Reading a nanobody interface with a DUF1149 protein

The target is a DUF1149 family protein from Enterococcus faecium, or possibly one domain of it: MKVIREKIQVEEFSYFKISYSDGEETILSLTLKKNHEDFYELYLHVYLILENCQFVGTMSQRFSLQAENPTEERQLIYQEISFSLINELLKSFFKLIKCLVYEITEITFDEPGIKLSFIFE

The starting binder is a nanobody: QVQLQESGGGLVQPGGSLRLSCAASGSISSSSSVGWYRQVPGKERELVATILPGGIEIFADSARGRFTISRGNAKNTVYLQMNNLKPEDTAVYYCWSYDKRRGGTETWGQGTQVTVSS

A model of the two together, with the target as the first chain:
Amino acid sequence: MKVIREKIQVEEFSYFKISYSDGEETILSLTLKKNHEDFYELYLHVYLILENCQFVGTMSQRFSLQAENPTEERQLIYQEISFSLINELLKSFFKLIKCLVYEITEITFDEPGIKLSFIFE
Amino acid sequence: QVQLQESGGGLVQPGGSLRLSCAASGSISSSSSVGWYRQVPGKERELVATILPGGIEIFADSARGRFTISRGNAKNTVYLQMNNLKPEDTAVYYCWSYDKRRGGTETWGQGTQVTVSS
Repeated sequence: MKVIREKIQVEEFSYFKISYSDGEETILSLTLKKNHEDFYELYLHVYLILENCQFVGTMSQRFSLQAENPTEERQLIYQEISFSLINELLKSFFKLIKCLVYEITEITFDEPGIKLSFIFE
Repeated sequence: QVQLQESGGGLVQPGGSLRLSCAASGSISSSSSVGWYRQVPGKERELVATILPGGIEIFADSARGRFTISRGNAKNTVYLQMNNLKPEDTAVYYCWSYDKRRGGTETWGQGTQVTVSS
């Protein structure tokens, strides 16, 4: 299955200082939308809680699927999206989030930025 | 391998709620994805909600904000809480799991009917 994907769009990414980080947990969730124009959009919703700040945002990535054999053609007819594909798209989102958080926290706190690590497999 | 059995389907009025349950015949690995798909007769099976390894949740756009997904404490049960149901939610709902380790093996339940009266 060949994946044709577009550049990640940052729909919103806001940072907030907080004086207390206990009691709330980081939440990452995805929304998969199939559009009328034969492409998909994967939205990552971020609510990231750190010690002295939090980030709230949404990022999106458009993609389309191109069958490379008759079996994949049948999969596209049934609109089945493999989780292998979703995982690959997630890696791109995580790379961007890590970069944004590092740069913003470095500037905000005037020290080396926070390097996030996502347990994802 | 693991067998999945859905329950909790039924007839409900628009705006109502249902909670679907999926019981696995054994423990579902924490490295597996689990979730729910649905199918209207004559149409393709579509994603409703899943939980990836690591706890990341995926929702179809039509379900986000109305449905929640969770695992039971025993790791062999998956729940789908459906609120504010609409006639468009009428479908057969299938429990689903995916184990990446075994070459991408999918497992499907037999389905449970959800009907939202118009």

Numbering runs sequentially along each chain, not by an antibody scheme. The site includes a target strand around Leu28 to Leu32, which pairs backbone to backbone with the binder's CDR2, and a target helix carrying Phe83 and Ile86. All structures and binding effects here are predicted by computer, not measured at the bench. Each mutant is made from the best design so far, the incumbent, and compared with it.

Problem. Is the F59Y mutant, in CDR2, predicted to be a tighter or a looser binder than the starting design?

Solution. Looser, and the start remains the incumbent. Binder Phe59 makes backbone hydrogen bonds with target Leu30 and Leu32, but with tyrosine no reliable complex emerges. The added hydroxyl may be hard to accommodate, though backbone contacts alone cannot explain this.

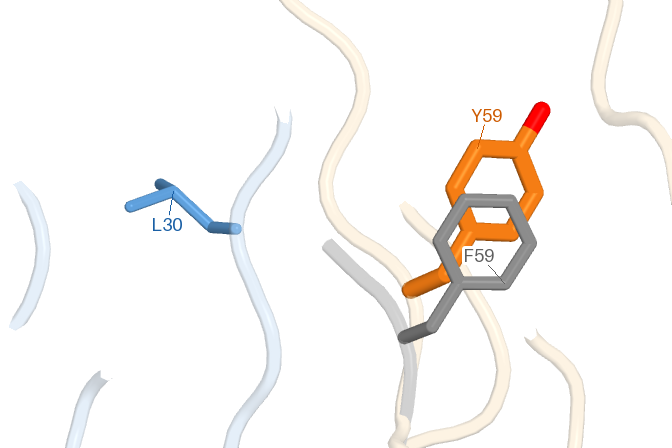
F59Y beside target Leu30, with the old side chain gray, the new one orange and target residues blue. In every panel, a dashed line is a polar contact in that particular model; a bond that most other predictions lack is treated as absent in the text.

Problem. In the model, does I58V in CDR2 tighten or loosen the complex?

Solution. It tightens it, and the mutant becomes the incumbent. Isoleucine lies against target Leu30 and Ile86, while valine keeps only Leu30. A lost contact does not explain a gain, but a shorter hydrophobic side chain may sit more comfortably between strand and helix.

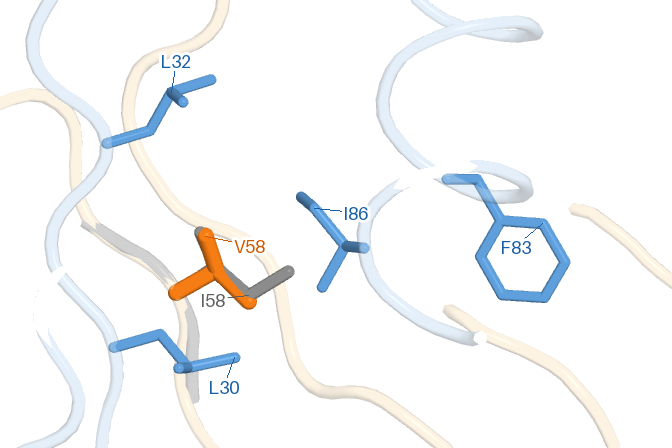
I58V with target Leu30, Leu32, Phe83 and Ile86.

Problem. What do L52N in CDR2 and Y98T in CDR3 do to predicted affinity?

Solution. They lower it. Both original residues rest on target Phe83. Thr98 still does, but Asn52 only grazes target Asn87 and Phe120. Losing a hydrophobic partner for the aromatic ring is a plausible cost, although the edits are not separated.

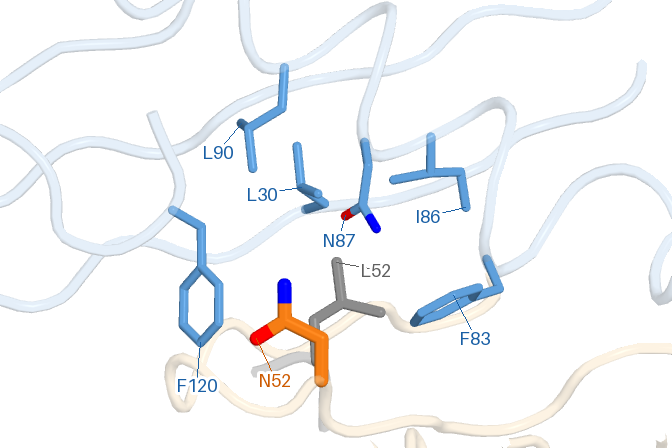
L52N with target Phe83, Asn87, Phe120 and their neighbors.

Problem. Could you tell me whether L52N with G54K, both in CDR2, improves predicted affinity?

Solution. No, it drops sharply. Binder Leu52 leans on target Phe83 and Gly54 brushes target Ile119, whereas the mutant has no convincing placement. Asn52 allows a complex in the previous mutant, so suspicion falls on lysine, which is bulkier and less free in its backbone angles than glycine.

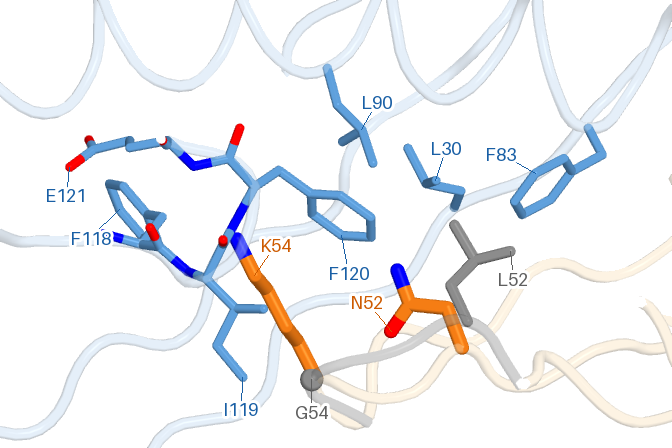
L52N and G54K overlaid on the earlier pose, near target Phe83, Ile119 and Phe120.

Problem. Judge the mutant with S33H in CDR1 and V58I: does predicted binding drop?

Solution. Yes, steeply. The binder's Ser33 meets target Phe83 and its Val58 meets target Leu30, but the mutant cannot be placed with confidence. It is simply the starting design plus histidine, which points to His33, perhaps because its ring crowds the target's.

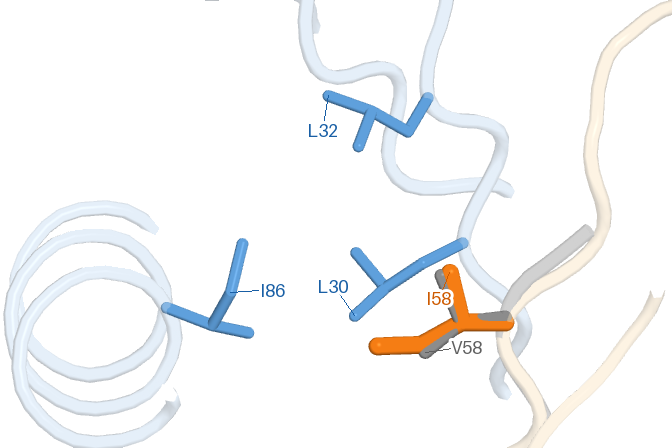
V58I with target Leu30, Leu32 and Ile86.

Problem. Relative to the incumbent, is P53S in CDR2 predicted to bind more tightly or more loosely?

Solution. Neither, and the incumbent stays. Proline rests on target Phe83, while serine merely skims target Glu121. Neither that contact nor proline's rigidity appears essential.

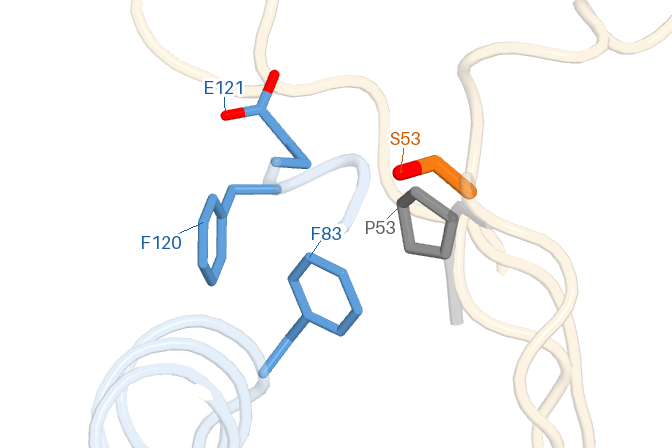
P53S with target Phe83, Phe120 and Glu121.

Problem. Do E57Q and V58F, both in CDR2, tighten or loosen the modelled complex?

Solution. They loosen it. Gln57 keeps the backbone bond to target Leu30, adds one to Leu28 and touches Ser29. Phe58 reaches beyond target Leu30 to Leu32 and Ile86. However, binder Arg64 loses its hydrogen bond to target Ser29, and even easing a like-charge approach between binder Glu106 and target Glu80 does not rescue the mutant. The large ring may disturb the fit, so added contacts need not mean improvement.

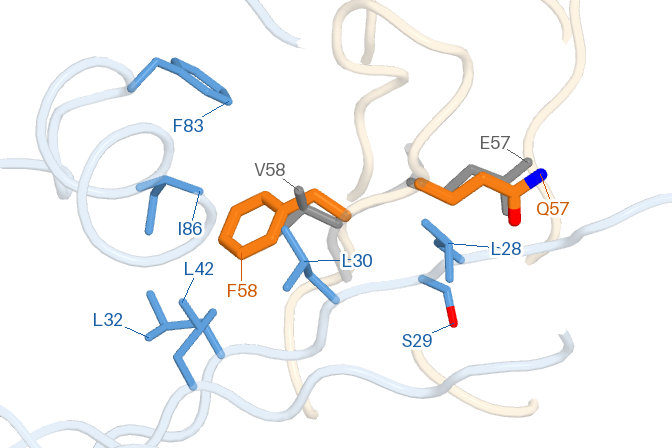
V58F and E57Q with target Leu28, Ser29, Leu30, Leu32 and Ile86.

Problem. Tell me what S33A with Y98D does to predicted affinity.

Solution. It raises it, and both edits are carried forward. The two binder positions touch target Phe83 before and after, so the contacts leave the gain unexplained. Alanine may suit the ring better than a serine hydroxyl, and aspartate takes less room than tyrosine, but neither can be credited alone.

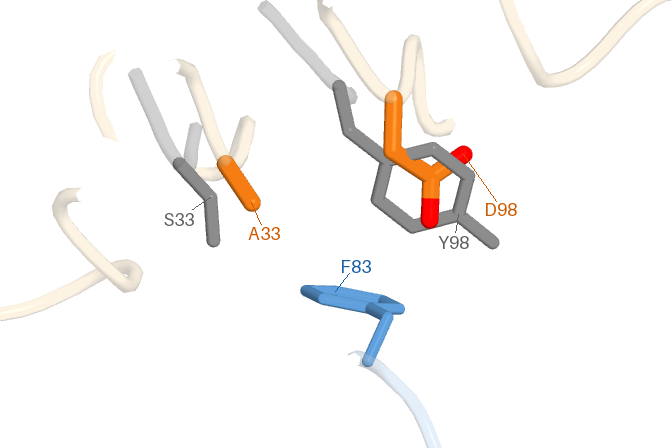
S33A and Y98D around target Phe83.

Problem. Does A33E with F59L improve predicted affinity?

Solution. No, it falls. Glu33 trades alanine's packing against target Phe83 for a hydrogen bond to that residue's backbone. Leu59 keeps the strand pairing with target Leu30 and Leu32. Binder Glu44 gains a hydrogen bond to target Gln79, and binder Leu47 gains contact with target Leu32. Putting a charge in place of the small nonpolar contact may outweigh these additions.

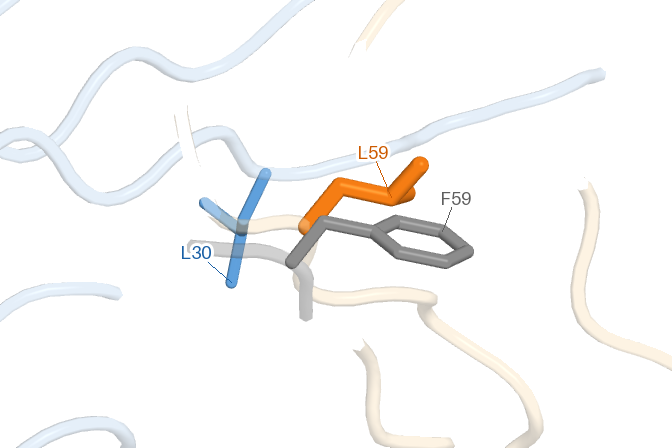
F59L beside target Leu30.

Problem. Judge E57L with F59L: does computed binding drop?

Solution. Yes, by a wide margin. The binder's Glu57 and Phe59 both pair with the target strand, and without them no dependable complex forms. Leu59 preserves that pairing in the previous mutant, making Leu57 the likelier culprit, although leucine offers the same backbone groups as glutamate.

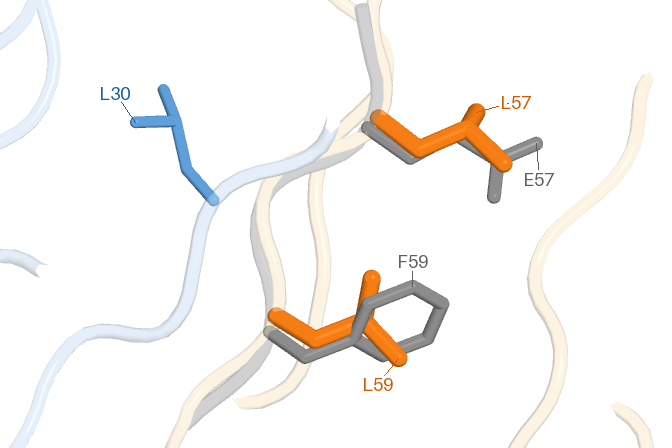
F59L and E57L overlaid on the earlier pose, beside target Leu30.

Problem. Is the mutant with G55E and E57S, both in CDR2, a tighter or a looser binder in prediction?

Solution. Much looser. Binder Gly55 has no lasting target contact and Glu57 bonds to the backbone of target Leu30, yet the mutant finds no trustworthy position. The glycine may help the loop turn so that the following strand lines up, but either edit could be responsible.

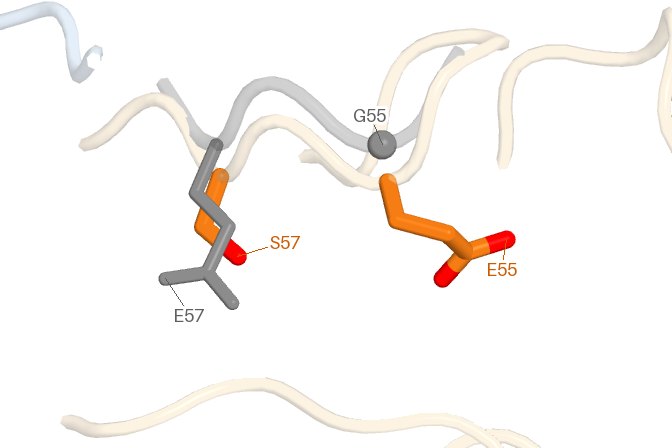
E57S and G55E overlaid on the earlier pose, with no target residue near enough to draw.

Problem. In the model, do L52G and G54K tighten or loosen the complex?

Solution. They loosen it greatly, leaving no well-defined arrangement. In the incumbent, Leu52 only brushes target Leu30, Phe83, Ile86 and Leu90, while Gly54 skims target Ile119 and Phe120. Such light contacts suggest that loop shape or crowding is the trouble, and Lys54 is again involved.

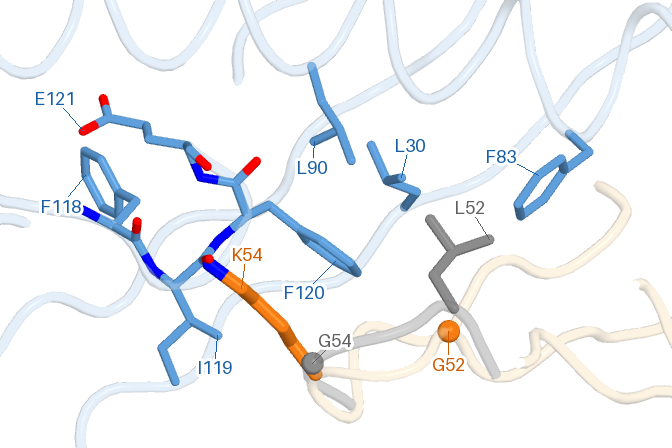
L52G and G54K overlaid on the earlier pose, near target Leu30, Phe83, Leu90, Ile119 and Phe120.

Problem. What do W96N and K100L, both in CDR3, do to predicted affinity?

Solution. They raise it greatly, giving a new incumbent. Trp96 has no steady target contact by this stage, whereas Asn96 meets target Phe83. Lys100 touches that ring alone, while Leu100 also covers target Ser84 and Asn87. Binder framework Tyr37 now lies against target Glu80 and Phe83 and hydrogen-bonds to the backbone of Ile81. Binder Pro53 lets go of target Phe83, and binder Ile56 of target Phe120. Removing a bulky ring and a charge may together let the helix settle against the nanobody.

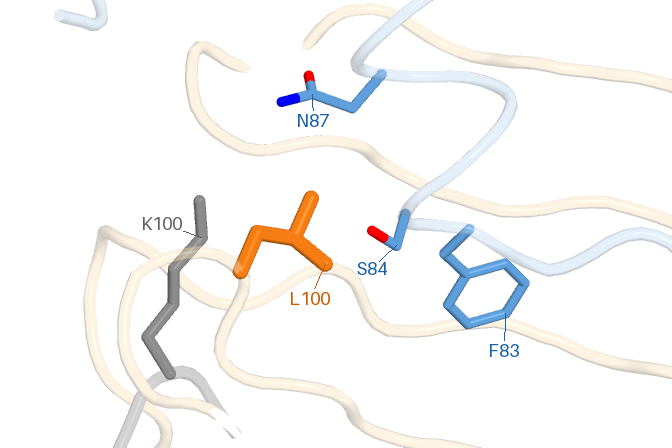
K100L with target Phe83, Ser84 and Asn87, the old binder overlaid on the new pose.

Problem. Can you say whether G35Y in CDR1 with I56K in CDR2 improves predicted affinity?

Solution. No, it drops heavily, and the model finds no secure placement. Binder Gly35 just reaches target Phe83, and Ile56 nestles among target Leu28, Leu30 and Phe94. Tyrosine could crowd the first spot, and lysine would bring charge into the oily second one. Either might suffice.

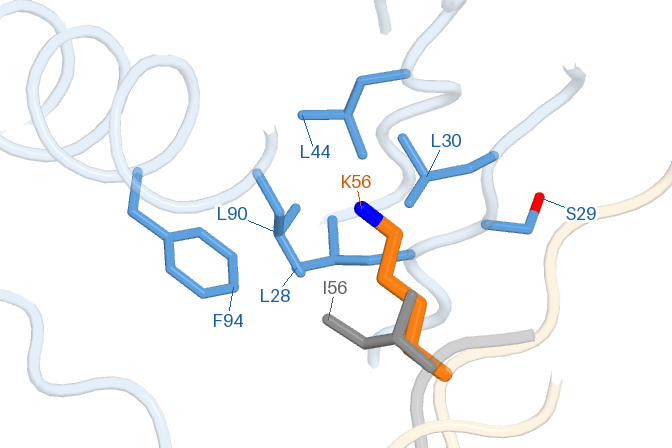
I56K overlaid on the earlier pose, among target Leu28, Leu30, Leu90 and Phe94.

Problem. Judge E57L with N96W: does predicted binding drop?

Solution. Yes, severely. The incumbent's Glu57 pairs with target Leu30 and its Asn96 meets target Phe83, but the mutant has no credible docking. Earlier designs form complexes with Trp96, so Leu57 is again suspect, though restoring the tryptophan may also cost something.

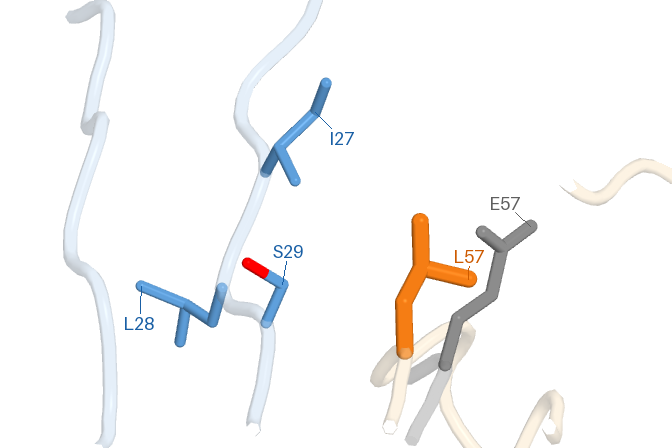
E57L with target Ile27, Leu28 and Ser29.

Problem. Is the mutant with G54N and V58S predicted to be tighter or looser than the incumbent?

Solution. Far looser, with no reliable complex. Binder Gly54 skims target Ile119 and Phe120, and Val58 now sits against both target Leu30 and Ile86. Serine would put a hydroxyl into that hydrophobic contact, while asparagine may strain or crowd the turn.

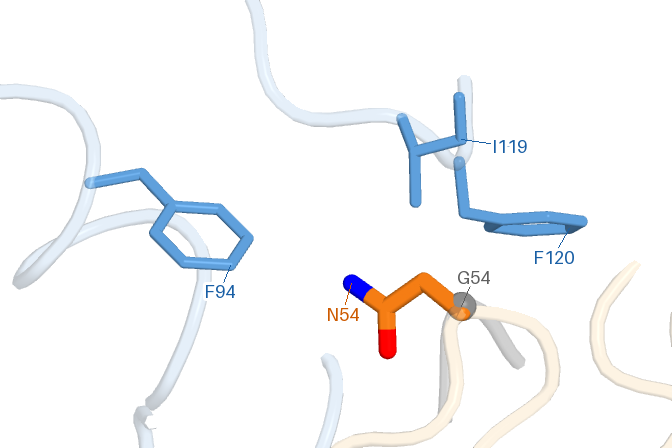
G54N overlaid on the earlier pose, near target Phe94, Ile119 and Phe120.

Problem. Do F59V and N96K tighten or loosen the modelled complex?

Solution. Neither, so the incumbent stands. Val59 keeps the backbone bonds to target Leu30 and Leu32, and Lys96 still meets target Phe83. Binder Leu47 gains target Leu32, while binder Arg64 loses hydrogen bonds to target Ser29 and Leu30, and binder Arg101 leaves target Phe120. Unless the edits offset each other, position 59 needs no ring and position 96 need not be asparagine.

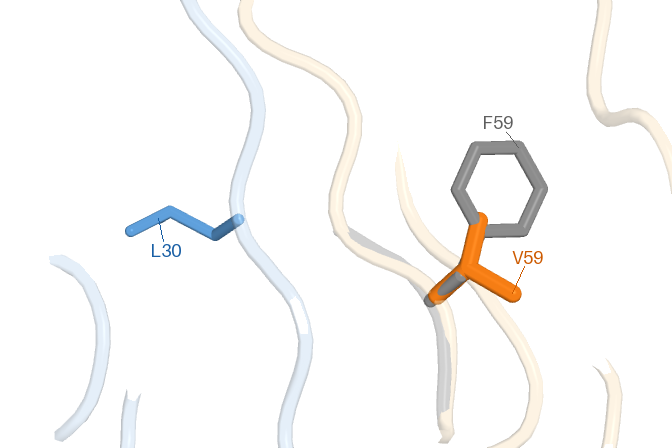
F59V beside target Leu30.

Problem. Tell me what V34S in CDR1 with I56V does to predicted affinity.

Solution. It leaves it about the same, and neither edit is kept. Binder position 34 only grazes target Phe83 either way. Val56 keeps target Leu28 and Leu30 and exchanges Phe94 for Ser29 and Leu90, while binder Leu52 gains target Asn87. A smaller branched hydrophobe apparently serves this patch about as well.

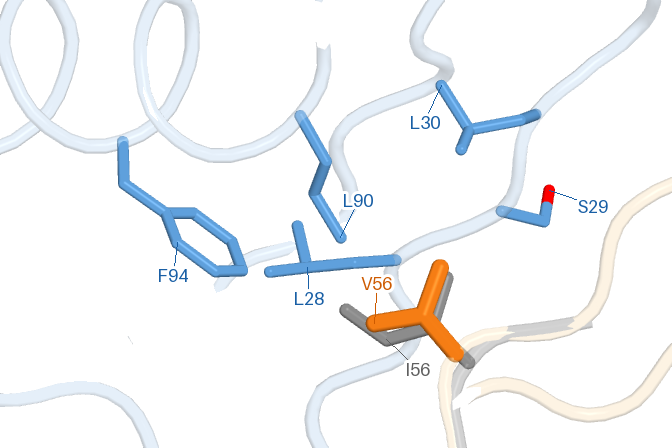
I56V with target Leu28, Ser29, Leu30, Leu90 and Phe94.

Problem. Does S31Q in CDR1 improve predicted affinity?

Solution. No, it holds steady, and serine stays. Serine rests on target Phe120, which glutamine only brushes, and binder Arg101 loses that ring too. Meanwhile binder Asp98 gains contact with target Phe83 and hydrogen bonds to target Ser84. The gains and losses may roughly cancel.

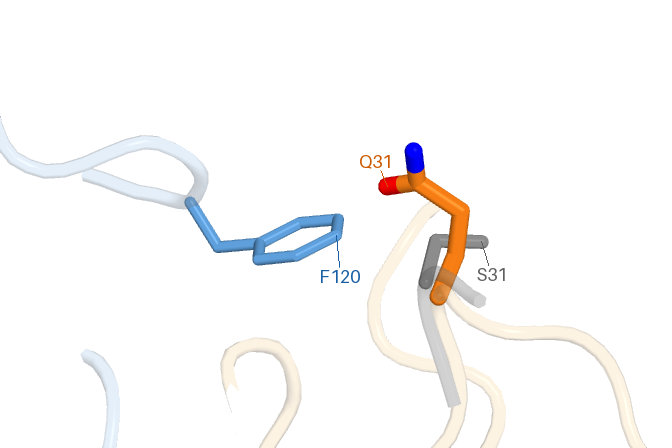
S31Q beside target Phe120.

The best design overall carries S33A, I58V, W96N, Y98D and K100L. It has a confidently modelled interface and is predicted to bind far better than the start: QVQLQESGGGLVQPGGSLRLSCAASGSISSSSAVGWYRQVPGKERELVATILPGGIEVFADSARGRFTISRGNAKNTVYLQMNNLKPEDTAVYYCNSDDLRRGGTETWGQGTQVTVSS

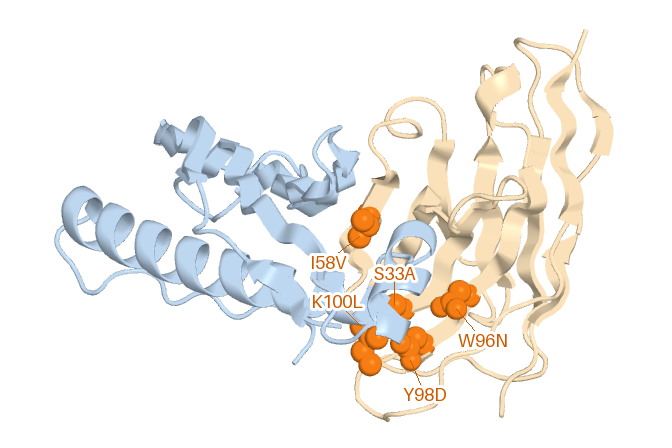
The whole final complex, with the target pale blue, the binder pale orange and side chains that differ from the start as orange spheres.

What does this target want? The predictions favor a binder whose positions 57, 59 and 61 pair backbones with target Leu30 and Leu32, supported by hydrogen bonds from binder Arg64. They favor modest branched hydrophobes at 56 and 58, facing target Leu28, Leu30, Ile86 and Phe94. Position 59 seems to accept phenylalanine or valine, but disfavors tyrosine.

Around target Phe83, they favor a small residue at binder position 33, something slimmer than tryptophan at 96 together with leucine at 100, and room for binder Tyr37 to make contact. Binder Glu44 adds a salt bridge to target Lys34.

Mostly on the evidence of paired edits, the predictions argue for keeping the binder's Leu52, Gly54, Gly55 and Glu57, and for avoiding bulk at 33 and 35, charge at 33 and 56, and either a large ring or a polar side chain at 58.